# Designing a minibinder for an FMN-binding protein

The target is an FMN-binding protein from uncultured Draconibacterium sp.

Target sequence: MMKVYTLTFLFIVLAFTNSRDNDIYSNEQAEKIAKIALKDKSITLQEKLEFTEYFEKSESVSFYVCSRDNAETFYVIISQAPGRYDLFDYLIAVNSNLEVEQVRVLKYRSEHGGEIASKKWLEQFVGYSSGELKYKKDISAISGATISANSITNDVQLVLNILRSNLEVK

Starting binder sequence: MSLLEEREEEFLEAAARAVRDPEFRAILRAPGDYAEQVFLYFYTSSGFEPLVDRYLDAYLDSDDDAELDAYIRSALREA

A model of the two together, with the target as the first chain:
Amino acid sequence: MMKVYTLTFLFIVLAFTNSRDNDIYSNEQAEKIAKIALKDKSITLQEKLEFTEYFEKSESVSFYVCSRDNAETFYVIISQAPGRYDLFDYLIAVNSNLEVEQVRVLKYRSEHGGEIASKKWLEQFVGYSSGELKYKKDISAISGATISANSITNDVQLVLNILRSNLEVK
Amino acid sequence: MSLLEEREEEFLEAAARAVRDPEFRAILRAPGDYAEQVFLYFYTSSGFEPLVDRYLDAYLDSDDDAELDAYIRSALREA
Repeated sequence: MMKVYTLTFLFIVLAFTNSRDNDIYSNEQAEKIAKIALKDKSITLQEKLEFTEYFEKSESVSFYVCSRDNAETFYVIISQAPGRYDLFDYLIAVNSNLEVEQVRVLKYRSEHGGEIASKKWLEQFVGYSSGELKYKKDISAISGATISANSITNDVQLVLNILRSNLEVK
Repeated sequence: MSLLEEREEEFLEAAARAVRDPEFRAILRAPGDYAEQVFLYFYTSSGFEPLVDRYLDAYLDSDDDAELDAYIRSALREA
């Protein structure tokens, strides 16, 4: 199996290109971004989850354990998904039952399709936990942003599955 | 109290620079929620970090997002 050689090669590459990264934001940035995007001053980042399994996702994604109100644990996922011309960055707040609480677009790099940042449209993901979501069937259409809307609909499913699988829910 | 009241000129100058950026203009085309998206834009873009850090607590403590959104729209028209 090539897993050992793949990990060794990855460590060597990271050692030589350490300016980078798979991470979109540092841990300090991620905590402040979560406070801003969720408008919750009480949020603290407790831990970045380092999953040892390979992702089926080529774009960057990071998983965090956070607390709020000094007691309640929840998860934050910061992920990139493809838009029409560029990647966009977005955040998912996931409760301890592994249900989506909020979705927020963090950075959108194009003049077109930014309508997916609408909180009202993003509310459709609230309560999602698992199973299939299809754009224009389960998630209503949004004018001017079809590619990005389909992309985030697919990416939410993917990253929730990654989180669930790695938390070892059996 | 307005989030921008004490540092209005700094935000307007940052906004004037930002309106030429396609990334920021996408925010202006999205419906609602400008305050959050403006803060995220400035926080995720190089050269704005001290400005965002200065006003972050005031933003997080604000209860009136609609007033802040209206103020930002007005400021952007003048930029």

All structures here are modeled, so every binding effect is a prediction, not a measurement.

## Candidate 1

Is the binder likely to gain or lose affinity with the replacements E23G/V38A?

Result: It is predicted to gain. In helix 2, G23 gives up the salt bridge to target K107 and only grazes target Y108, R109 and S110. The binder shifts, bringing its A26 and I27 against target Y108, which may outweigh that loss. Position 38 makes no lasting contact either way. This becomes the parent sequence.

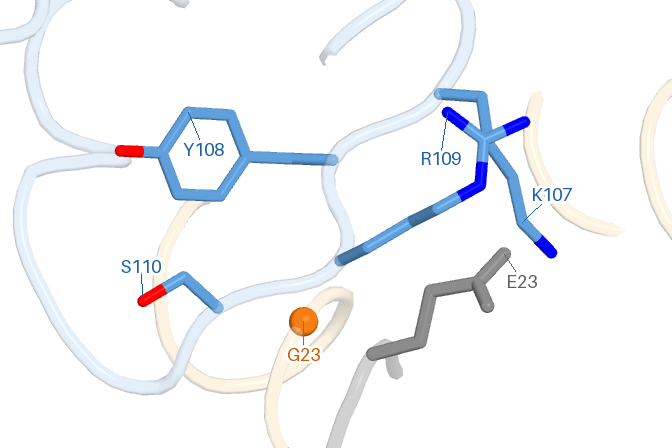
E23G near target K107, Y108, R109 and S110, with the old side chain gray, the new orange and target residues blue. The close-ups each come from a single predicted structure, whose polar contacts are dashed; the text counts only contacts that most of the models share.

## Candidate 2

Which binds more strongly, P22A/S45E or the parent sequence?

Result: The parent sequence, by prediction, so it stays. Loop residue E45 turns a hydrogen bond with target K107 into a salt bridge, but A22 loses proline's contact with target E111. Binder A26 and I27 also lose contacts, suggesting that helix 2 sits less snugly.

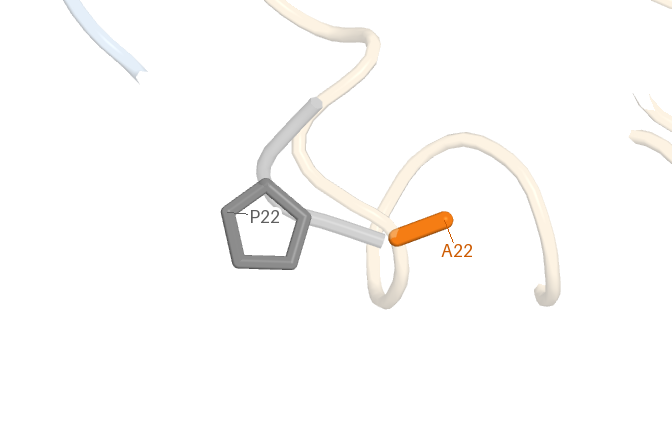
P22A, with the old binder laid onto the new pose and no target residue close enough to draw.

## Candidate 3

Can A26Q/D53A/L60Q be regarded as beneficial?

Result: No, it is predicted to be highly detrimental and is dropped. In the parent sequence, A26 fits against target Y108 and E111, D53 pairs with target K32, and L60 lies along target K35, K39 and K41. The candidate cannot be placed reliably on the target, so the cause remains unclear.

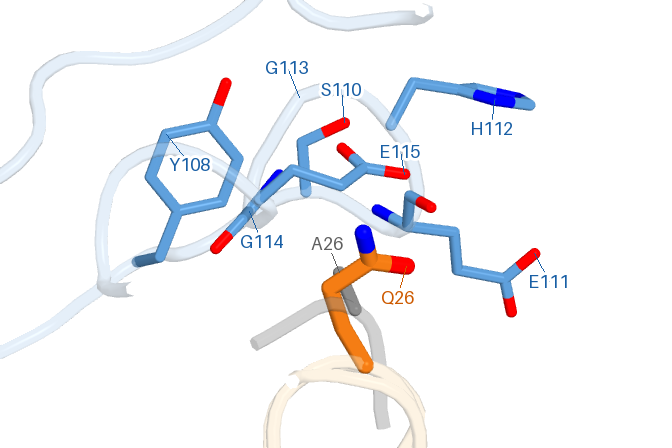
A26Q near target Y108, E111 and G114.

## Candidate 4

Is G23I/R29Y/Y43D likely to gain or lose affinity?

Result: It is predicted to lose, and is discarded. I23 adds contact with target R109 through E111, but Y29 lacks arginine's hydrogen bond to the target E111 backbone, and binder A26 and I27 leave target Y108. In helix 3, D43 forms a salt bridge with target K32 but surrenders tyrosine's reach to target Q29 and I33. Either region could be responsible.

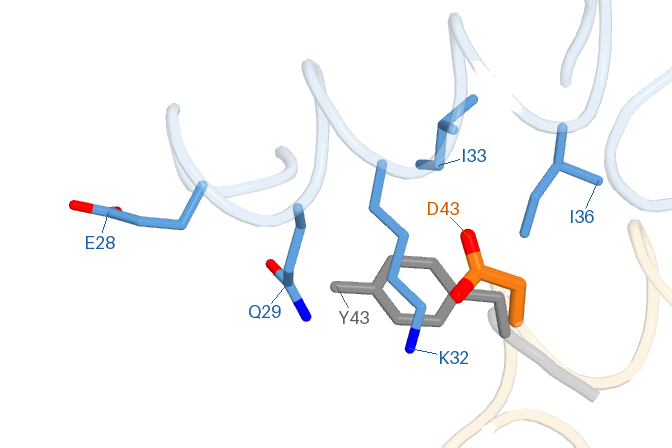
Y43D beside target Q29, K32, I33 and I36.

## Candidate 5

How does L12R/I27V rank against the parent sequence?

Result: The candidate appears stronger in the model and becomes the parent sequence. The smaller V27 keeps nonpolar contact with target Y108 and A117 while releasing G114. Position 12, in helix 1, has no steady contact before or after. The contacts do not clearly explain the gain.

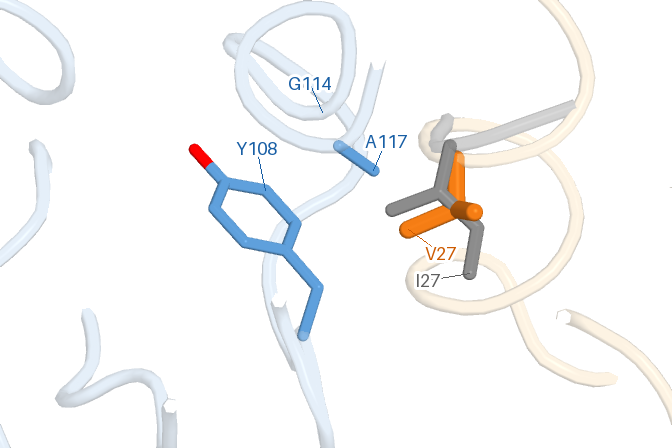
I27V beside target Y108, G114 and A117.

## Candidate 6

Does V27Q/D33E benefit engagement of the target?

Result: No, it is predicted to be detrimental and is not kept. Q27 hydrogen-bonds to the target Y108 backbone but leaves target A117, a patch that may better suit a nonpolar side chain. Loop residue E33 retains the salt bridge to target K119 without aspartate's close packing.

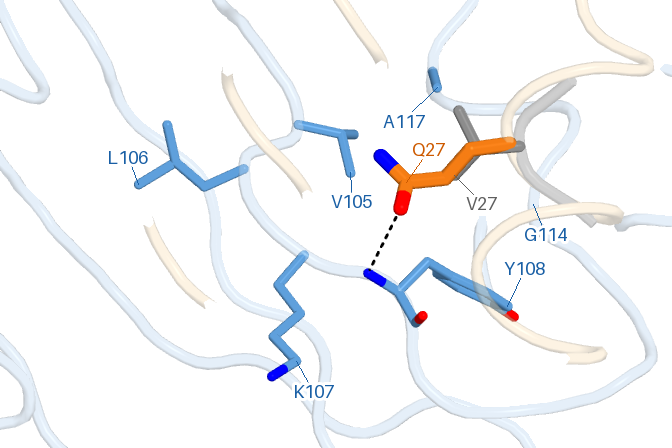
V27Q near target Y108 and A117.

## Candidate 7

Should A30G/F39L be expected to raise or lower affinity?

Result: Predicted affinity falls, so the parent sequence stands. At the end of helix 2, A30 rests against target E115 and S118, whereas G30 only brushes E115. Binder R29 also loses its salt bridge to target E115. Either side chain at position 39 merely skims target I36. Neither replacement can be blamed individually.

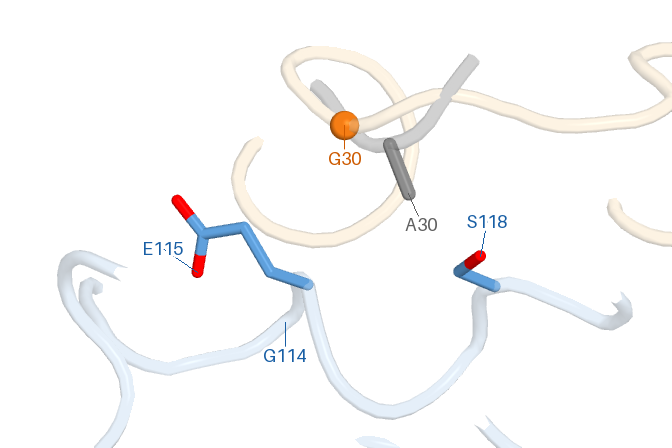
A30G near target G114, E115 and S118.

## Candidate 8

Which is the stronger binder, D65L or the parent sequence?

Result: D65L is predicted to be stronger and is carried forward. This loop position trades a salt bridge with target K39 for nonpolar contact with the same residue. Lysine's long hydrocarbon stem plausibly suits leucine, while an exposed ion pair may be worth little. Binder Q37, Y43 and Y59 also gain hydrogen bonds to the target backbone, although binder D33 loses its salt bridge to target K119.

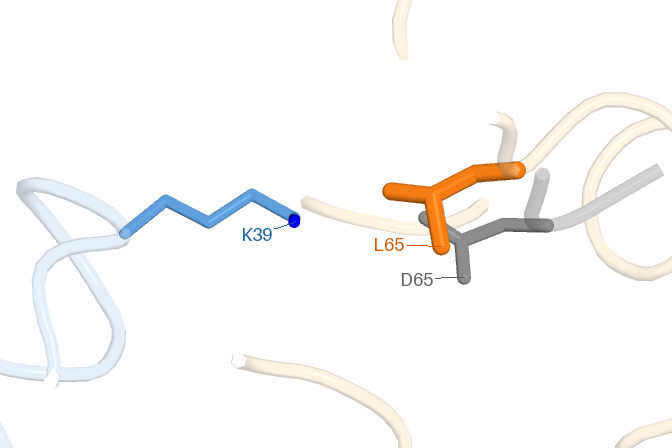
D65L beside target K39.

## Candidate 9

Can L40Q/Y43D be considered helpful?

Result: No, it is predicted to be very harmful and is dropped. Q40 hydrogen-bonds to the target A37 backbone and touches target L106, but leaves target I36. D43 again pairs with target K32 at the expense of target Q29. Putting polar groups in place of helix 3's hydrophobic side chains probably suits this largely nonpolar surface poorly.

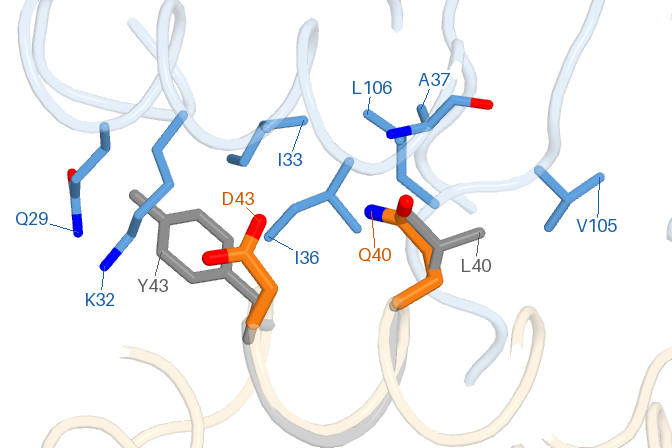
L40Q/Y43D facing target Q29, K32, I33, I36, A37 and L106.

## Candidate 10

Is L40A/S62F likely to gain or lose affinity?

Result: A large loss is predicted, and the parent sequence stays. L40 normally covers target I36 and A37, while the backbone of loop residue S62 hydrogen-bonds to target K39. No trustworthy binding arrangement emerges. Alanine may leave a hydrophobic gap, though the bulky F62 could also be at fault.

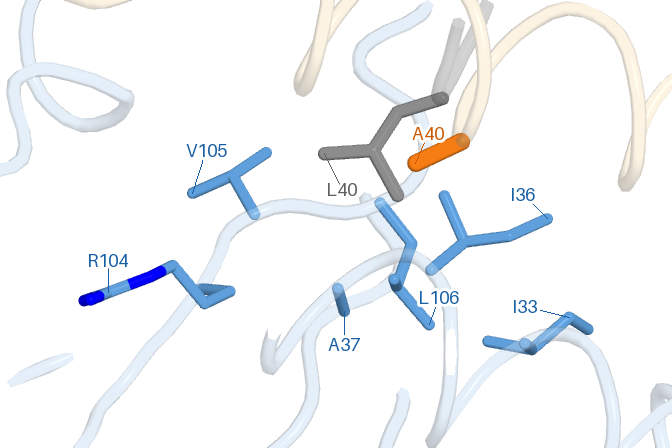
L40A near target I33, I36, A37 and L106.

## Candidate 11

How does A30G/P31G/L51V compare with the parent sequence?

Result: It is predicted to bind more strongly and becomes the parent sequence. G30 only grazes target E115 and S118, positions 31 and 51 have no steady target contact, and binder L56 gains contact with target K32. These changes offer no clear explanation. Since A30G also appears in candidate 7, its effect may depend on the accompanying replacements.

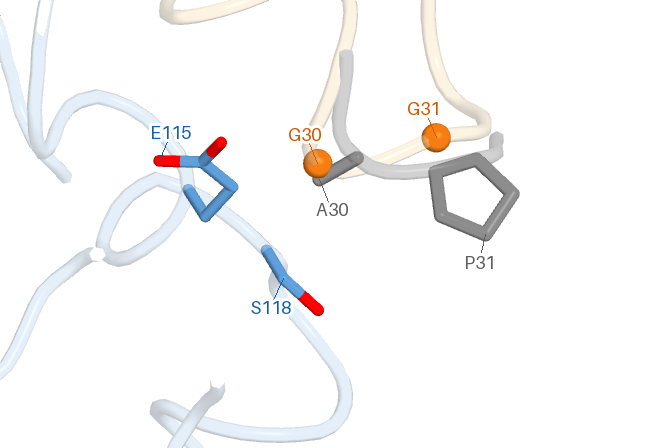
A30G/P31G near target E115 and S118.

## Candidate 12

Is G32A/S46E/E49Q beneficial for binding?

Result: Yes, it is predicted to help and is carried forward. Loop residue A32 adds a methyl group against target A117, while positions 46 and 49 remain without lasting contacts. Binder Q37 regains a hydrogen bond to the target V105 backbone, and binder L40 and T44 reach target L106 and I33, respectively. This closer fit may outweigh binder R29's lost bonds to target E111 and E115.

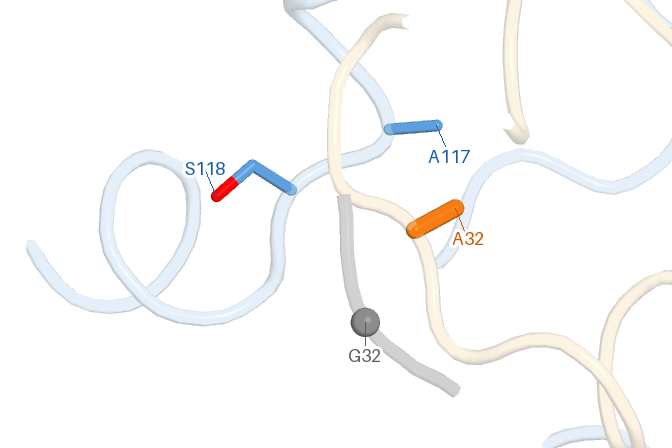
G32A near target A117 and S118, with the old binder laid onto the new pose.

## Candidate 13

Is Y43L/L60V expected to gain or lose affinity?

Result: It is expected to lose, and is discarded. L43 still meets target K32, I33 and I36 but misses Q29. In helix 4, V60 touches target K39 through K41 yet lacks the backbone hydrogen bond to K39. Binder T44 and Y59 lose hydrogen bonds too, so hydrophobicity alone seems insufficient here.

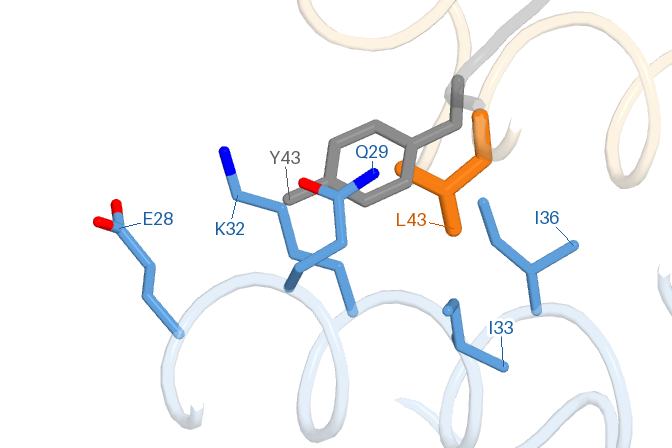
Y43L beside target Q29, K32, I33 and I36.

## Candidate 14

Which binds more strongly, G30D/E36D/Y43W or the parent sequence?

Result: The parent sequence, by a wide predicted margin, so it stays. D30 makes no steady contact and may be repelled by target E115. The shorter D36 keeps the salt bridge to target K119 but loses the one to R104. W43, despite its size, also misses target Q29. Any of these could contribute.

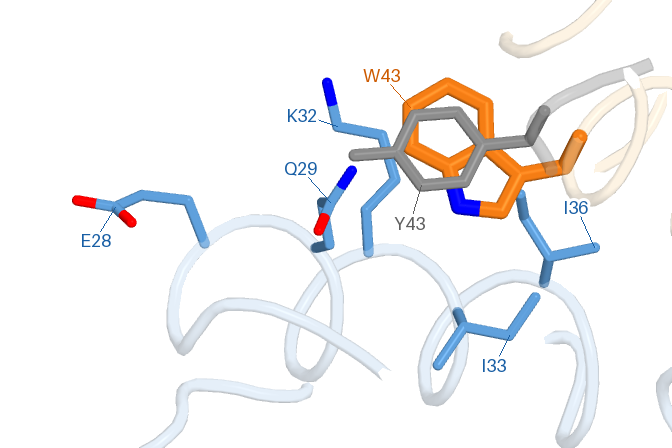
Y43W beside target Q29, K32, I33 and I36.

## Candidate 15

Can L60H be regarded as beneficial?

Result: No, it is predicted to be strongly detrimental and is dropped. H60 touches target K39 and K41, but the backbone hydrogen bond to K39 disappears. Farther away, binder T44 loses its contact with target I33 and its hydrogen bonds to target K107. The rigid, polar ring may fit the lysines less well than leucine and unsettle the wider interface.

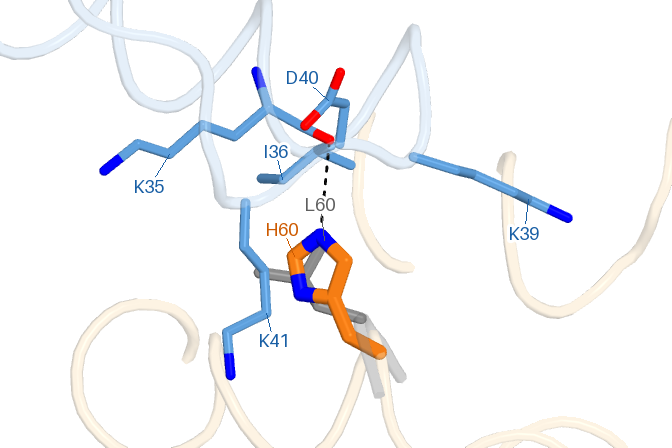
L60H near target K39, D40 and K41.

## What this target wants from a binder

The best design is candidate 12, predicted to bind far better than the start, with a confidently modeled interface. It carries L12R/E23G/I27V/A30G/P31G/G32A/V38A/S46E/E49Q/L51V/D65L.

Final binder sequence: MSLLEEREEEFREAAARAVRDPGFRAVLRGGADYAEQAFLYFYTSEGFQPVVDRYLDAYLDSDDLAELDAYIRSALREA

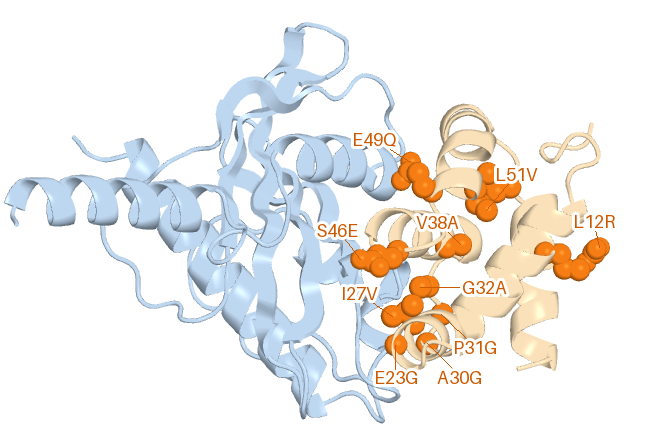
The final complex, with the target pale blue, the binder pale orange and side chains that differ from the start as orange spheres.

The predictions favor a hydrophobic center, with binder L40, Y43 and L56 around target I36 and tyrosine also reaching target Q29. They favor compact nonpolar residues at binder positions 22, 26, 27 and 32, against target Y108, E111 and A117. Leucines suit binder positions 60 and 65, beside target K41 and K39, and these are the only positions tested by single replacements.

The favored design also keeps polar partners: binder D33 and E36 for target K119, E36 for target R104, Q37 for the target V105 backbone, and T44 and S45 for target K107.

The models argue against histidine at binder position 60. Less conclusively, because the replacements come in groups, they discourage glutamine at 26 or 27, shortening E36, and replacing L40 or Y43. A new salt bridge or hydrogen bond appears to be poor compensation for lost nonpolar fit.